# An antibody Fv against the PDZ domain of syntaxin-binding protein 4

The antibody covers a patch of the human syntaxin-binding protein 4 PDZ domain where a helix lies beside strands and loops, mixing hydrophobic side chains with lysines and glutamates. Every structure here is predicted, and every effect reflects how a model rates the interface, with nothing measured.

Target: AFQMITIAKETGLGLKVLGGINRNEGPLVYIQEIIPGGDCYKDGRLKPGDQLVSVNKESMIGVSFEEAKSIITGAKLRLESAWEIAF

Starting Fv: VH: QVQLQESGPGLVKPSQTLSLTCSFSGFPLDPELVEIGWIRQPSGKGLEWLAHIEGDDDKNYNPSLKSRLTISKDTSKNQVSLKITSVTAADTAVYFCAHLEDLLGTFEYWGQGTLVTVSS VL: DIQMTQSTSSLSASVGDRVTITCRASQSIGSSLNWYQQKPGKAVKLLIYHASLLQSGVPSRFSGSGSGTDYTLTISSLQQEDFATYFCQQRRFGLYTFGQGTKLEIK

Co-folded model of the target and the binder:
């Protein structure tokens, strides 16, 4: 099962990730590090090792690392007030 | 195939501004998503990260040098530039640009480097 | 600030030897540690990321290990082309700090 959370956009998402279908540590996309001072760190519900299932309704399932990066960067560039993350 | 190439002035006089350009090509990503960092190496010494620019145009600087550094990206030219103001002999180094994979925190592909000498 | 120390600046070994290069962080970096190879006249090459993950195209004789503050790069059977300087690099907290390098010389 997964959770859906909404995190206020303030200073930046603040995640380092691993995985994707094209990487040896894949096929899943998951959190490597949560950067102190970032939005995910301030929220506190995500942990290193958590799988990312979606970001702003874009699925992370079955994606390459480059696709995951595109999804995360696209979410950063939008003017919405929150990150919507399933994990 | 991924390519990065530094260009710079070769020789800069003390107190002037050093300007460097990194030209990149061959990435399987939209050029707007390509992230570039600058690292330097004084002769016979180690590597020092200077700055990087992310796909969303966020800029990060080495705190010890931040007041003298400016990084910028021109996506229409596939270029990232670094300026270092008020140079001294301590800024003499080989300057590398490298592809930063920010989500991994790695510098995956590096240019060959360009030597900049600060001398009268 | 996190400082990275490579206590050995230079070491010599023969082809076929097992070589270990060490790197110590001034505080725990949670496996946020990469290894690079620098050869004269060539672009710097990423070898290992996240302490132990092998970059694509890097020979399997290279491996990384460690956690917390102490990290190692191992070359299981040294080859002539492995003559190079090796750098560790941490990236915890959005800052990037390199060790001073270890020059590996082939006897």
């Amino acid at each position: 099962a997964f959770q859906m959370i909404t995190i206020a956009k303030e200073t930046g998402l603040g995640l380092k990730v691993l995985g994707g279908i094209n990487r040896n540590e894949g096929p899943l996309v998951y959190i490597q590090e949560i950067i102190p001072g970032g939005d995910c760190y301030k929220d506190g519900r995500l942990k290193p090792g958590d799988q990312l299932v979606s970001v702003n309704k874009e699925s992370m399932i079955g994606v390459s690392f480059e696709e995951a990066k595109s999804i995360i960067t696209g979410a950063k560039l939008r003017l919405e007030s929150a990150w919507e993350i399933a994990f | 195939q991924v390519q990065l190439q530094e260009s710079g002035p070769g020789l800069v006089k003390p107190s002037q501004t050093l300007s460097l350009t990194c030209s990149f090509s061959g990435f399987p990503l939209d050029p707007e998503l390509v992230e570039i960092g600058w690292i330097r190496q004084p002769s016979g010494k180690g590597l020092e990260w200077l700055a990087h620019i992310e796909g969303d145009d966020d800029k990060n600087y080495n705190p010890s040098l931040k007041s003298r550094l400016t990084i910028s990206k021109d996506t229409s030219k596939n270029q990232v530039s670094l300026k270092i103001t008020s140079v001294t002999a301590a800024d003499t180094a080989v300057y590398f640009c490298a592809h930063l994979e920010d989500l991994l925190g790695t510098f995956e592909y590096w240019g060959q480097g360009t030597l900049v000498t600060v001398s009268s | 600030d996190i400082q990275m120390t490579q206590s050995t600046s230079s070491l010599s070994a023969s082809v076929g030897d097992r070589v270990t290069i060490t790197c110590r962080a001034s505080q725990s970096i949670g496996s946020s540690l990469n290894w690079y190879q620098q050869k004269p006249g060539k672009a710097v090459k990423l070898l290992i990321y996240h302490a132990s993950l092998l970059q694509s195209g890097v020979p399997s004789r290279f491996s990384g290990s460690g956690s917390g503050t102490d990290y190692t790069l191992t070359i299981s059977s040294l080859q002539q082309e492995d003559f190079a300087t090796y750098f560790c690099q941490q990236r915890r907290f959005g800052l990037y700090t390199f060790g001073q390098g270890t020059k590996l010389e082939i006897k």

Numbering runs sequentially along each chain, without an antibody scheme. Initially, heavy-chain L103 in CDR-H3 sits between target V17 on a strand and F65, K69 and I72 on the helix, while light-chain residues cover the strands and nearby loops. Each step alters the template, the best design so far.

## Light-chain R91D

What happens when R91D reverses a charge in CDR-L3? The design ranks higher and becomes the template. The arginine paired with target E33 and hydrogen-bonded to Q32, but lay against positive K16. Aspartate gives target K16 a salt bridge and a backbone hydrogen bond, taking over from heavy-chain D102. Complementing that lysine apparently outweighs approaching negative E33.

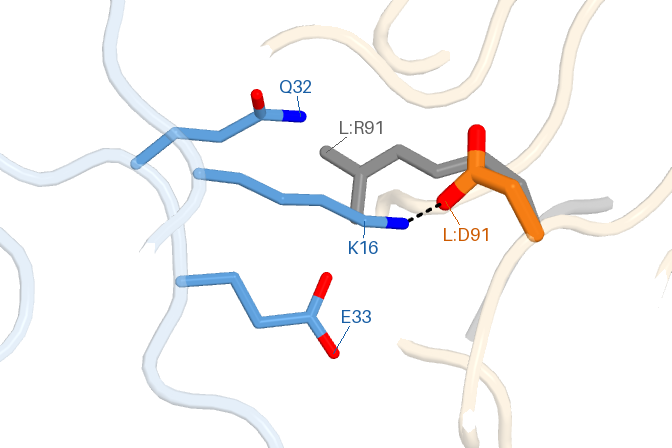
Light-chain R91D beside target K16, Q32 and E33, with the old side chain gray, the new one orange and target residues blue. These views use one predicted model apiece and draw its polar contacts as dashes; the discussion ignores those that don't recur across predictions.

## Heavy-chain D102Y

Does CDR-H3 prefer the ring of D102Y to an acid? The change is predicted to be neutral, so the template stays. Salt bridges to target K69 and K76 give way to contact with I35, while heavy-chain D58 picks up target K76, which may offset the loss.

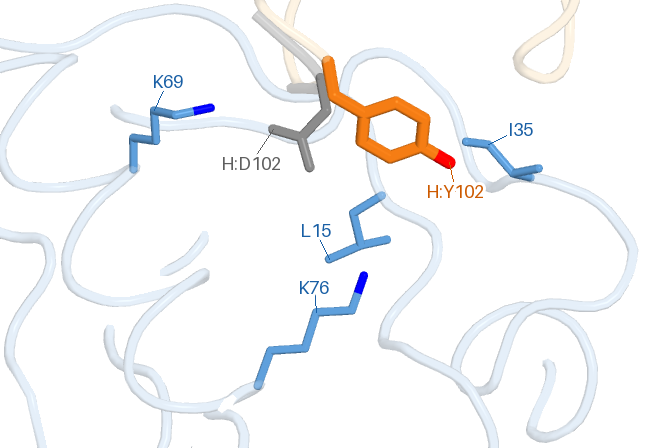
Heavy-chain D102Y with target L15, I35, K69 and K76.

## Heavy-chain L103W + light-chain D91W

How does the interface take the tryptophans of L103W+D91W? It ranks about the same, and neither is kept. Heavy-chain W103 extends to target K16 and T73 but lacks leucine's backbone hydrogen bond with V17. Light-chain W91 gives up the salt bridge and only grazes target K16 and Q32. The pose shifts too, so the separate effects cannot be untangled.

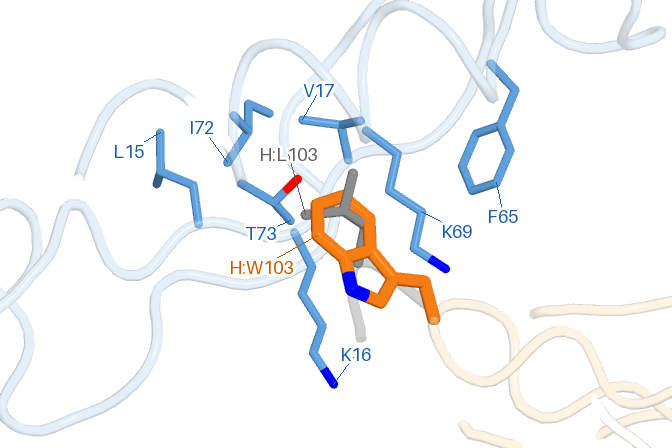
Heavy-chain L103W among target L15, K16, V17, F65, K69, I72 and T73.

## Light-chain L53N+D91W

What if D91W comes with L53N in CDR-L2? Computed binding goes down, and the template stands. Light-chain N53 trades packing on target L18 for a hydrogen bond to E25. Light-chain W91 lies against target K16, Q32, E33 and I35, leaving heavy-chain D102 to pair with the lysine. Losing either the aspartate's charge or the leucine's packing could be responsible.

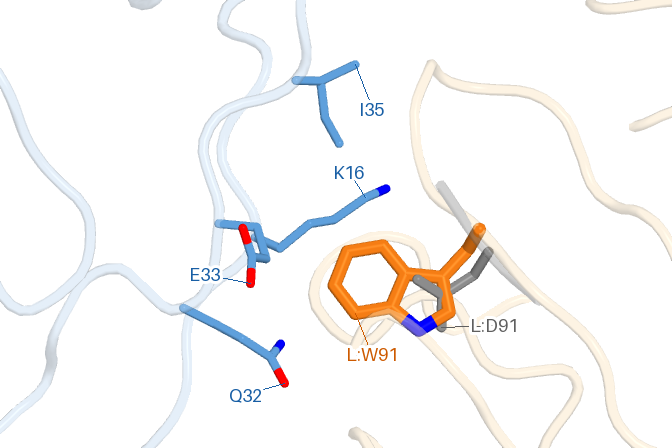
Light-chain D91W with target K16, Q32, E33 and I35.

## Heavy-chain L100E

What does L100E, another acid in CDR-H3, do? It makes a far poorer predicted binder and is dropped. The leucine only brushed target K69, yet with glutamate the antibody cannot be placed reliably. Target contacts do not explain this; perhaps leucine supports the loop's shape.

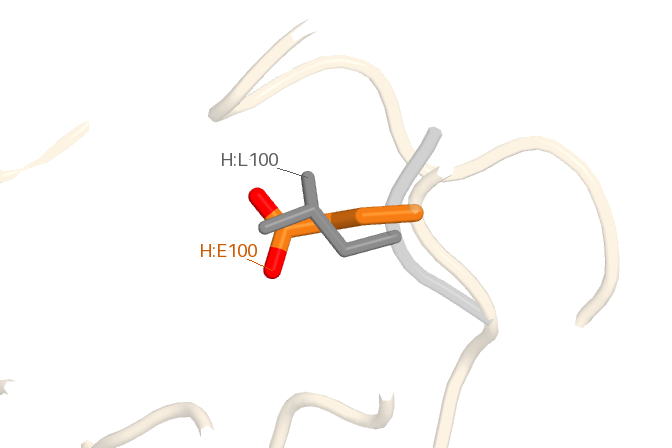
Heavy-chain L100E, with the old binder laid onto the new pose and no target residue near enough to draw.

## Light-chain L53K

Does L53K, a positive charge beside target E25, make a difference? The ranking hardly moves, and leucine stays. Lysine touches target E25 without forming a salt bridge and loses contact with L18. Neighbouring opposite charges need not pair, and this contact with L18 seems dispensable.

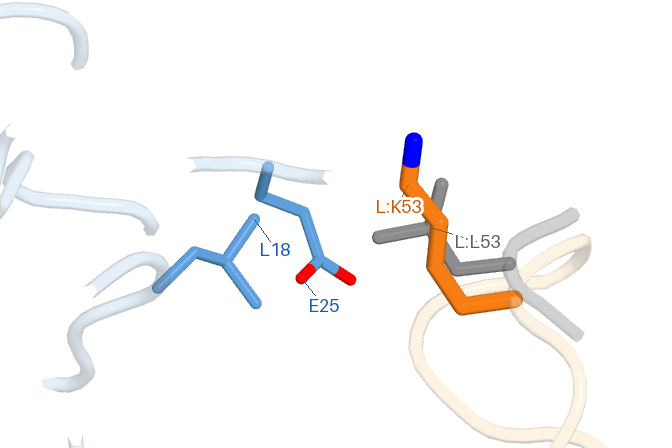
Light-chain L53K beside target L18 and E25.

## Heavy-chain G55A + light-chain G94Y

What follows when G55A+G94Y gives two glycines side chains? Computed binding goes up, and both changes enter the template. Heavy-chain A55, like the glycine, scarcely reaches target T73 and L77. Light-chain Y94 rests on target I35, where glycine had no lasting contact. Covering that hydrophobic residue is a plausible cause, though this step cannot divide the credit.

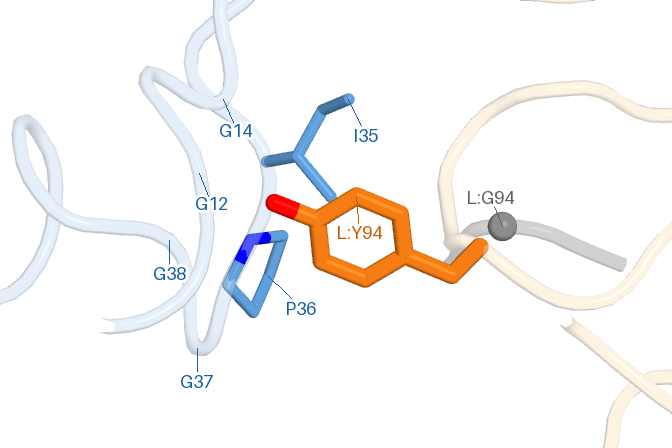
Light-chain G94Y with target G12, G14, I35, P36, G37 and G38.

## Heavy-chain E101V + light-chain Y94W

How does the more hydrophobic pair E101V+Y94W fare? It ranks far lower, yields no dependable pose and is discarded. Heavy-chain E101 had lain against target F65 and formed a salt bridge with K69, which valine cannot do. Tryptophan might also fit poorly where light-chain Y94 met target I35. Either change, or both, could be at fault.

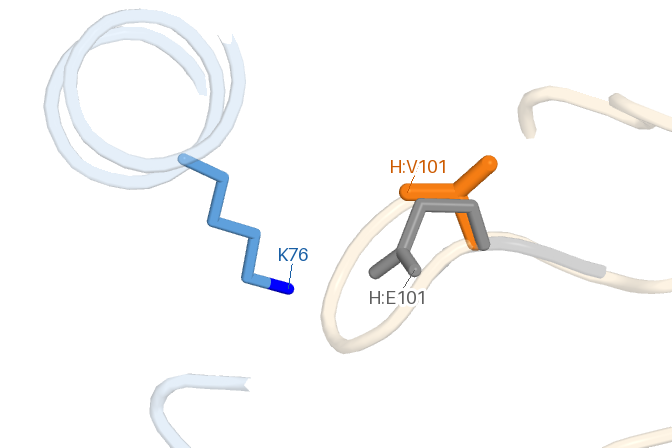
Heavy-chain E101V with target K76, the old binder laid onto the new pose.

## Light-chain Y94L

Is leucine or tyrosine better suited here? Y94L ranks worse, so tyrosine remains. Leucine loses target I35 and finds no steady partner, while light-chain R92 slips off target P36. This single change suggests that the ring's reach or shape matters beyond simple hydrophobicity.

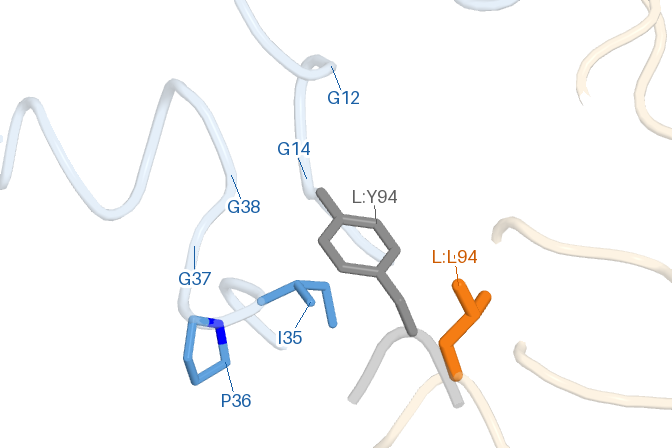
Light-chain Y94L with target G12, G14, I35, P36, G37 and G38.

## Light-chain S32E+L53N

What comes of S32E in CDR-L1 together with L53N? The pair is predicted to be neutral and is not carried forward. Serine hydrogen-bonded to target E33; glutamate instead bonds to Q32 and pairs with K16, but sits near E33's like charge. Asparagine again exchanges target L18 for a hydrogen bond to E25. Gains and costs may cancel.

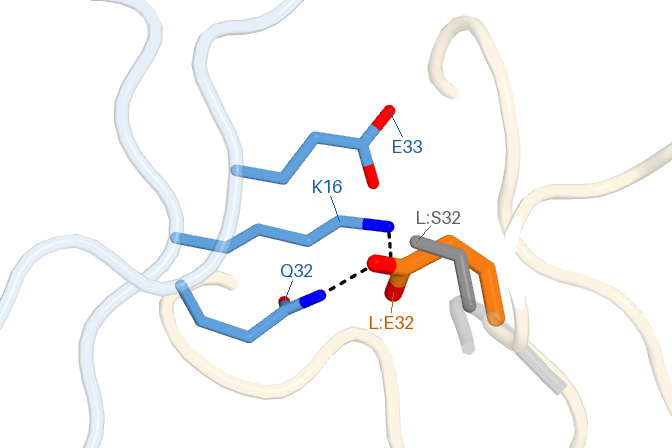
Light-chain S32E beside target K16, Q32 and E33.

## Light-chain S32R+R92K

And the basic side chains of S32R+R92K? They are predicted to be deleterious together, leaving the template unchanged. Light-chain R32 brings positive charge against target K16, which loses its backbone hydrogen bond with light-chain D91. Light-chain K92 retains none of arginine's hold on the target: the E33 salt bridge, the I34 backbone hydrogen bond or the P36 packing. Both repulsion and lost contacts could contribute.

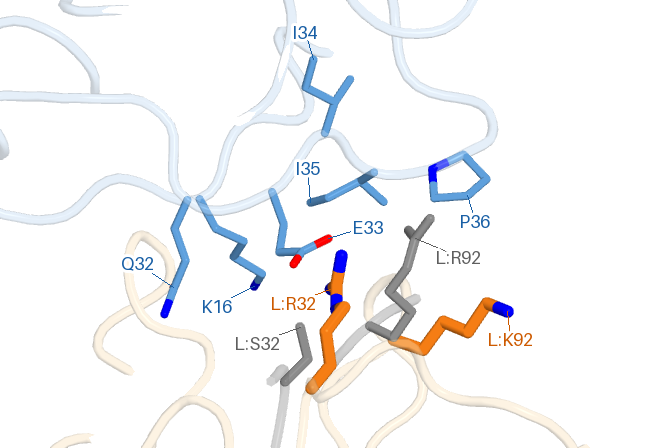
Light-chain S32R+R92K with target K16, Q32, E33, I34, I35 and P36.

## Heavy-chain E35D

What does shortening an acid in CDR-H1 with E35D do? The design ranks lower, and glutamate is retained. In the template, glutamate reaches both K69 and K76 on the target helix, whereas aspartate reaches only K69. Heavy-chain L103 also loses its packing against target V17 and I72. Length appears to matter even when charge is preserved.

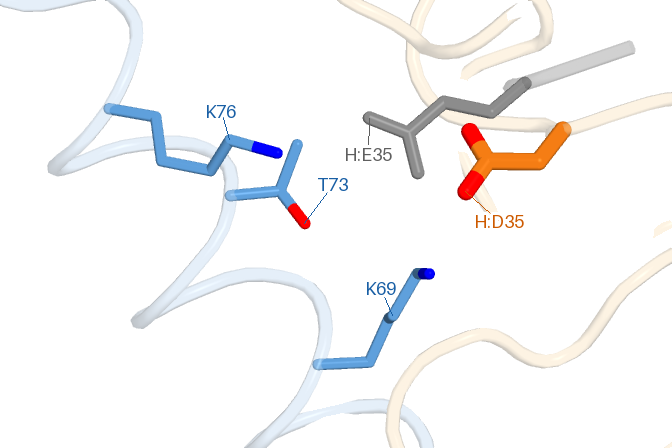
Heavy-chain E35D with target K69, T73 and K76.

## Light-chain F93G

What happens when F93G removes a ring from CDR-L3? The result is a better predicted binder and the new template. Phenylalanine leaned on target P36, whereas glycine makes backbone hydrogen bonds to target K16 and E33. Its flexibility probably lets the main chain settle against the strands, repaying the lost packing.

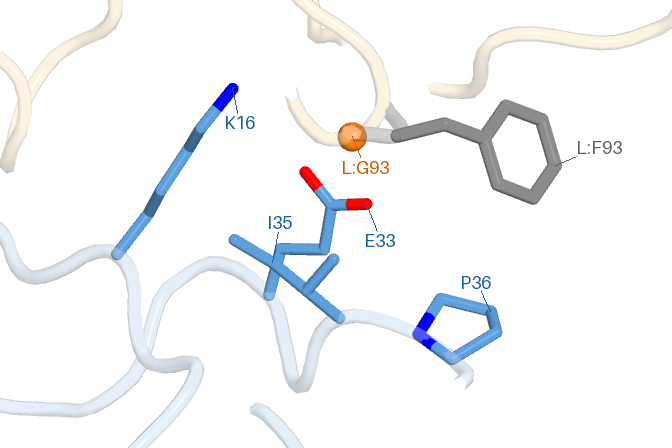
Light-chain F93G with target K16, E33, I35 and P36.

## Heavy-chain L104A + light-chain Y94L

How do the smaller side chains of L104A+Y94L compare? Computed binding falls sharply, no reliable pose emerges, and neither change is kept. Heavy-chain L104 had covered target F65, and light-chain Y94 target I35. Y94L alone cost less, which hints that L104A adds to the damage, although that comparison used an earlier template.

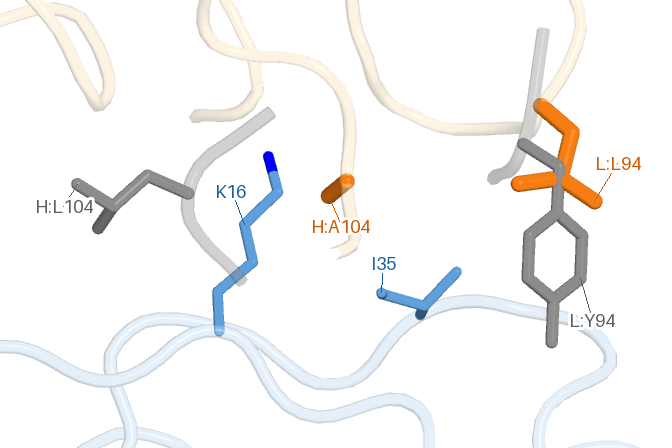
Heavy-chain L104A + light-chain Y94L with target K16 and I35, the old binder laid onto the new pose.

## What this target wants from a binder

The best design carries heavy-chain G55A and light-chain R91D+F93G+G94Y. It ranks far above the start, and its interface is predicted with confidence.

Final Fv: VH: QVQLQESGPGLVKPSQTLSLTCSFSGFPLDPELVEIGWIRQPSGKGLEWLAHIEADDDKNYNPSLKSRLTISKDTSKNQVSLKITSVTAADTAVYFCAHLEDLLGTFEYWGQGTLVTVSS VL: DIQMTQSTSSLSASVGDRVTITCRASQSIGSSLNWYQQKPGKAVKLLIYHASLLQSGVPSRFSGSGSGTDYTLTISSLQQEDFATYFCQQDRGYLYTFGQGTKLEIK

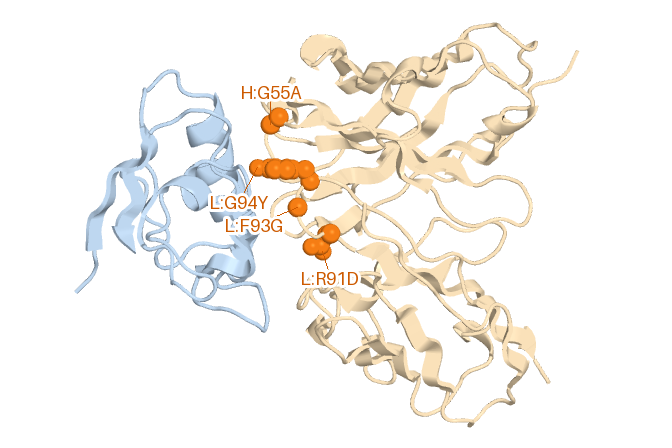
The whole final complex, with the target pale blue, the binder pale orange and side chains that differ from the start as orange spheres.

Along the helix, the predictions favor acids facing target K69 and K76, supplied by heavy-chain E35, E54, E101 and D102. Heavy-chain position 35 does better with glutamate's length, while 102 tolerates tyrosine. Hydrophobic heavy-chain L103 and L104 cover target F65, and L103 also joins backbones with target V17.

Across the strands and loops, the predictions favor light-chain D91 facing target K16, light-chain R92 facing target E33, glycine at light-chain 93 for backbone hydrogen bonds, and tyrosine at light-chain 94 against target I35. Light-chain position 53 is more forgiving.

They argue against glutamate in place of heavy-chain L100, despite its slight target contact, and against leucine at light-chain 94. On the less certain evidence of paired changes, they also discourage removing the charge of heavy-chain E101, trimming heavy-chain L104 and crowding target K16 with positive charge.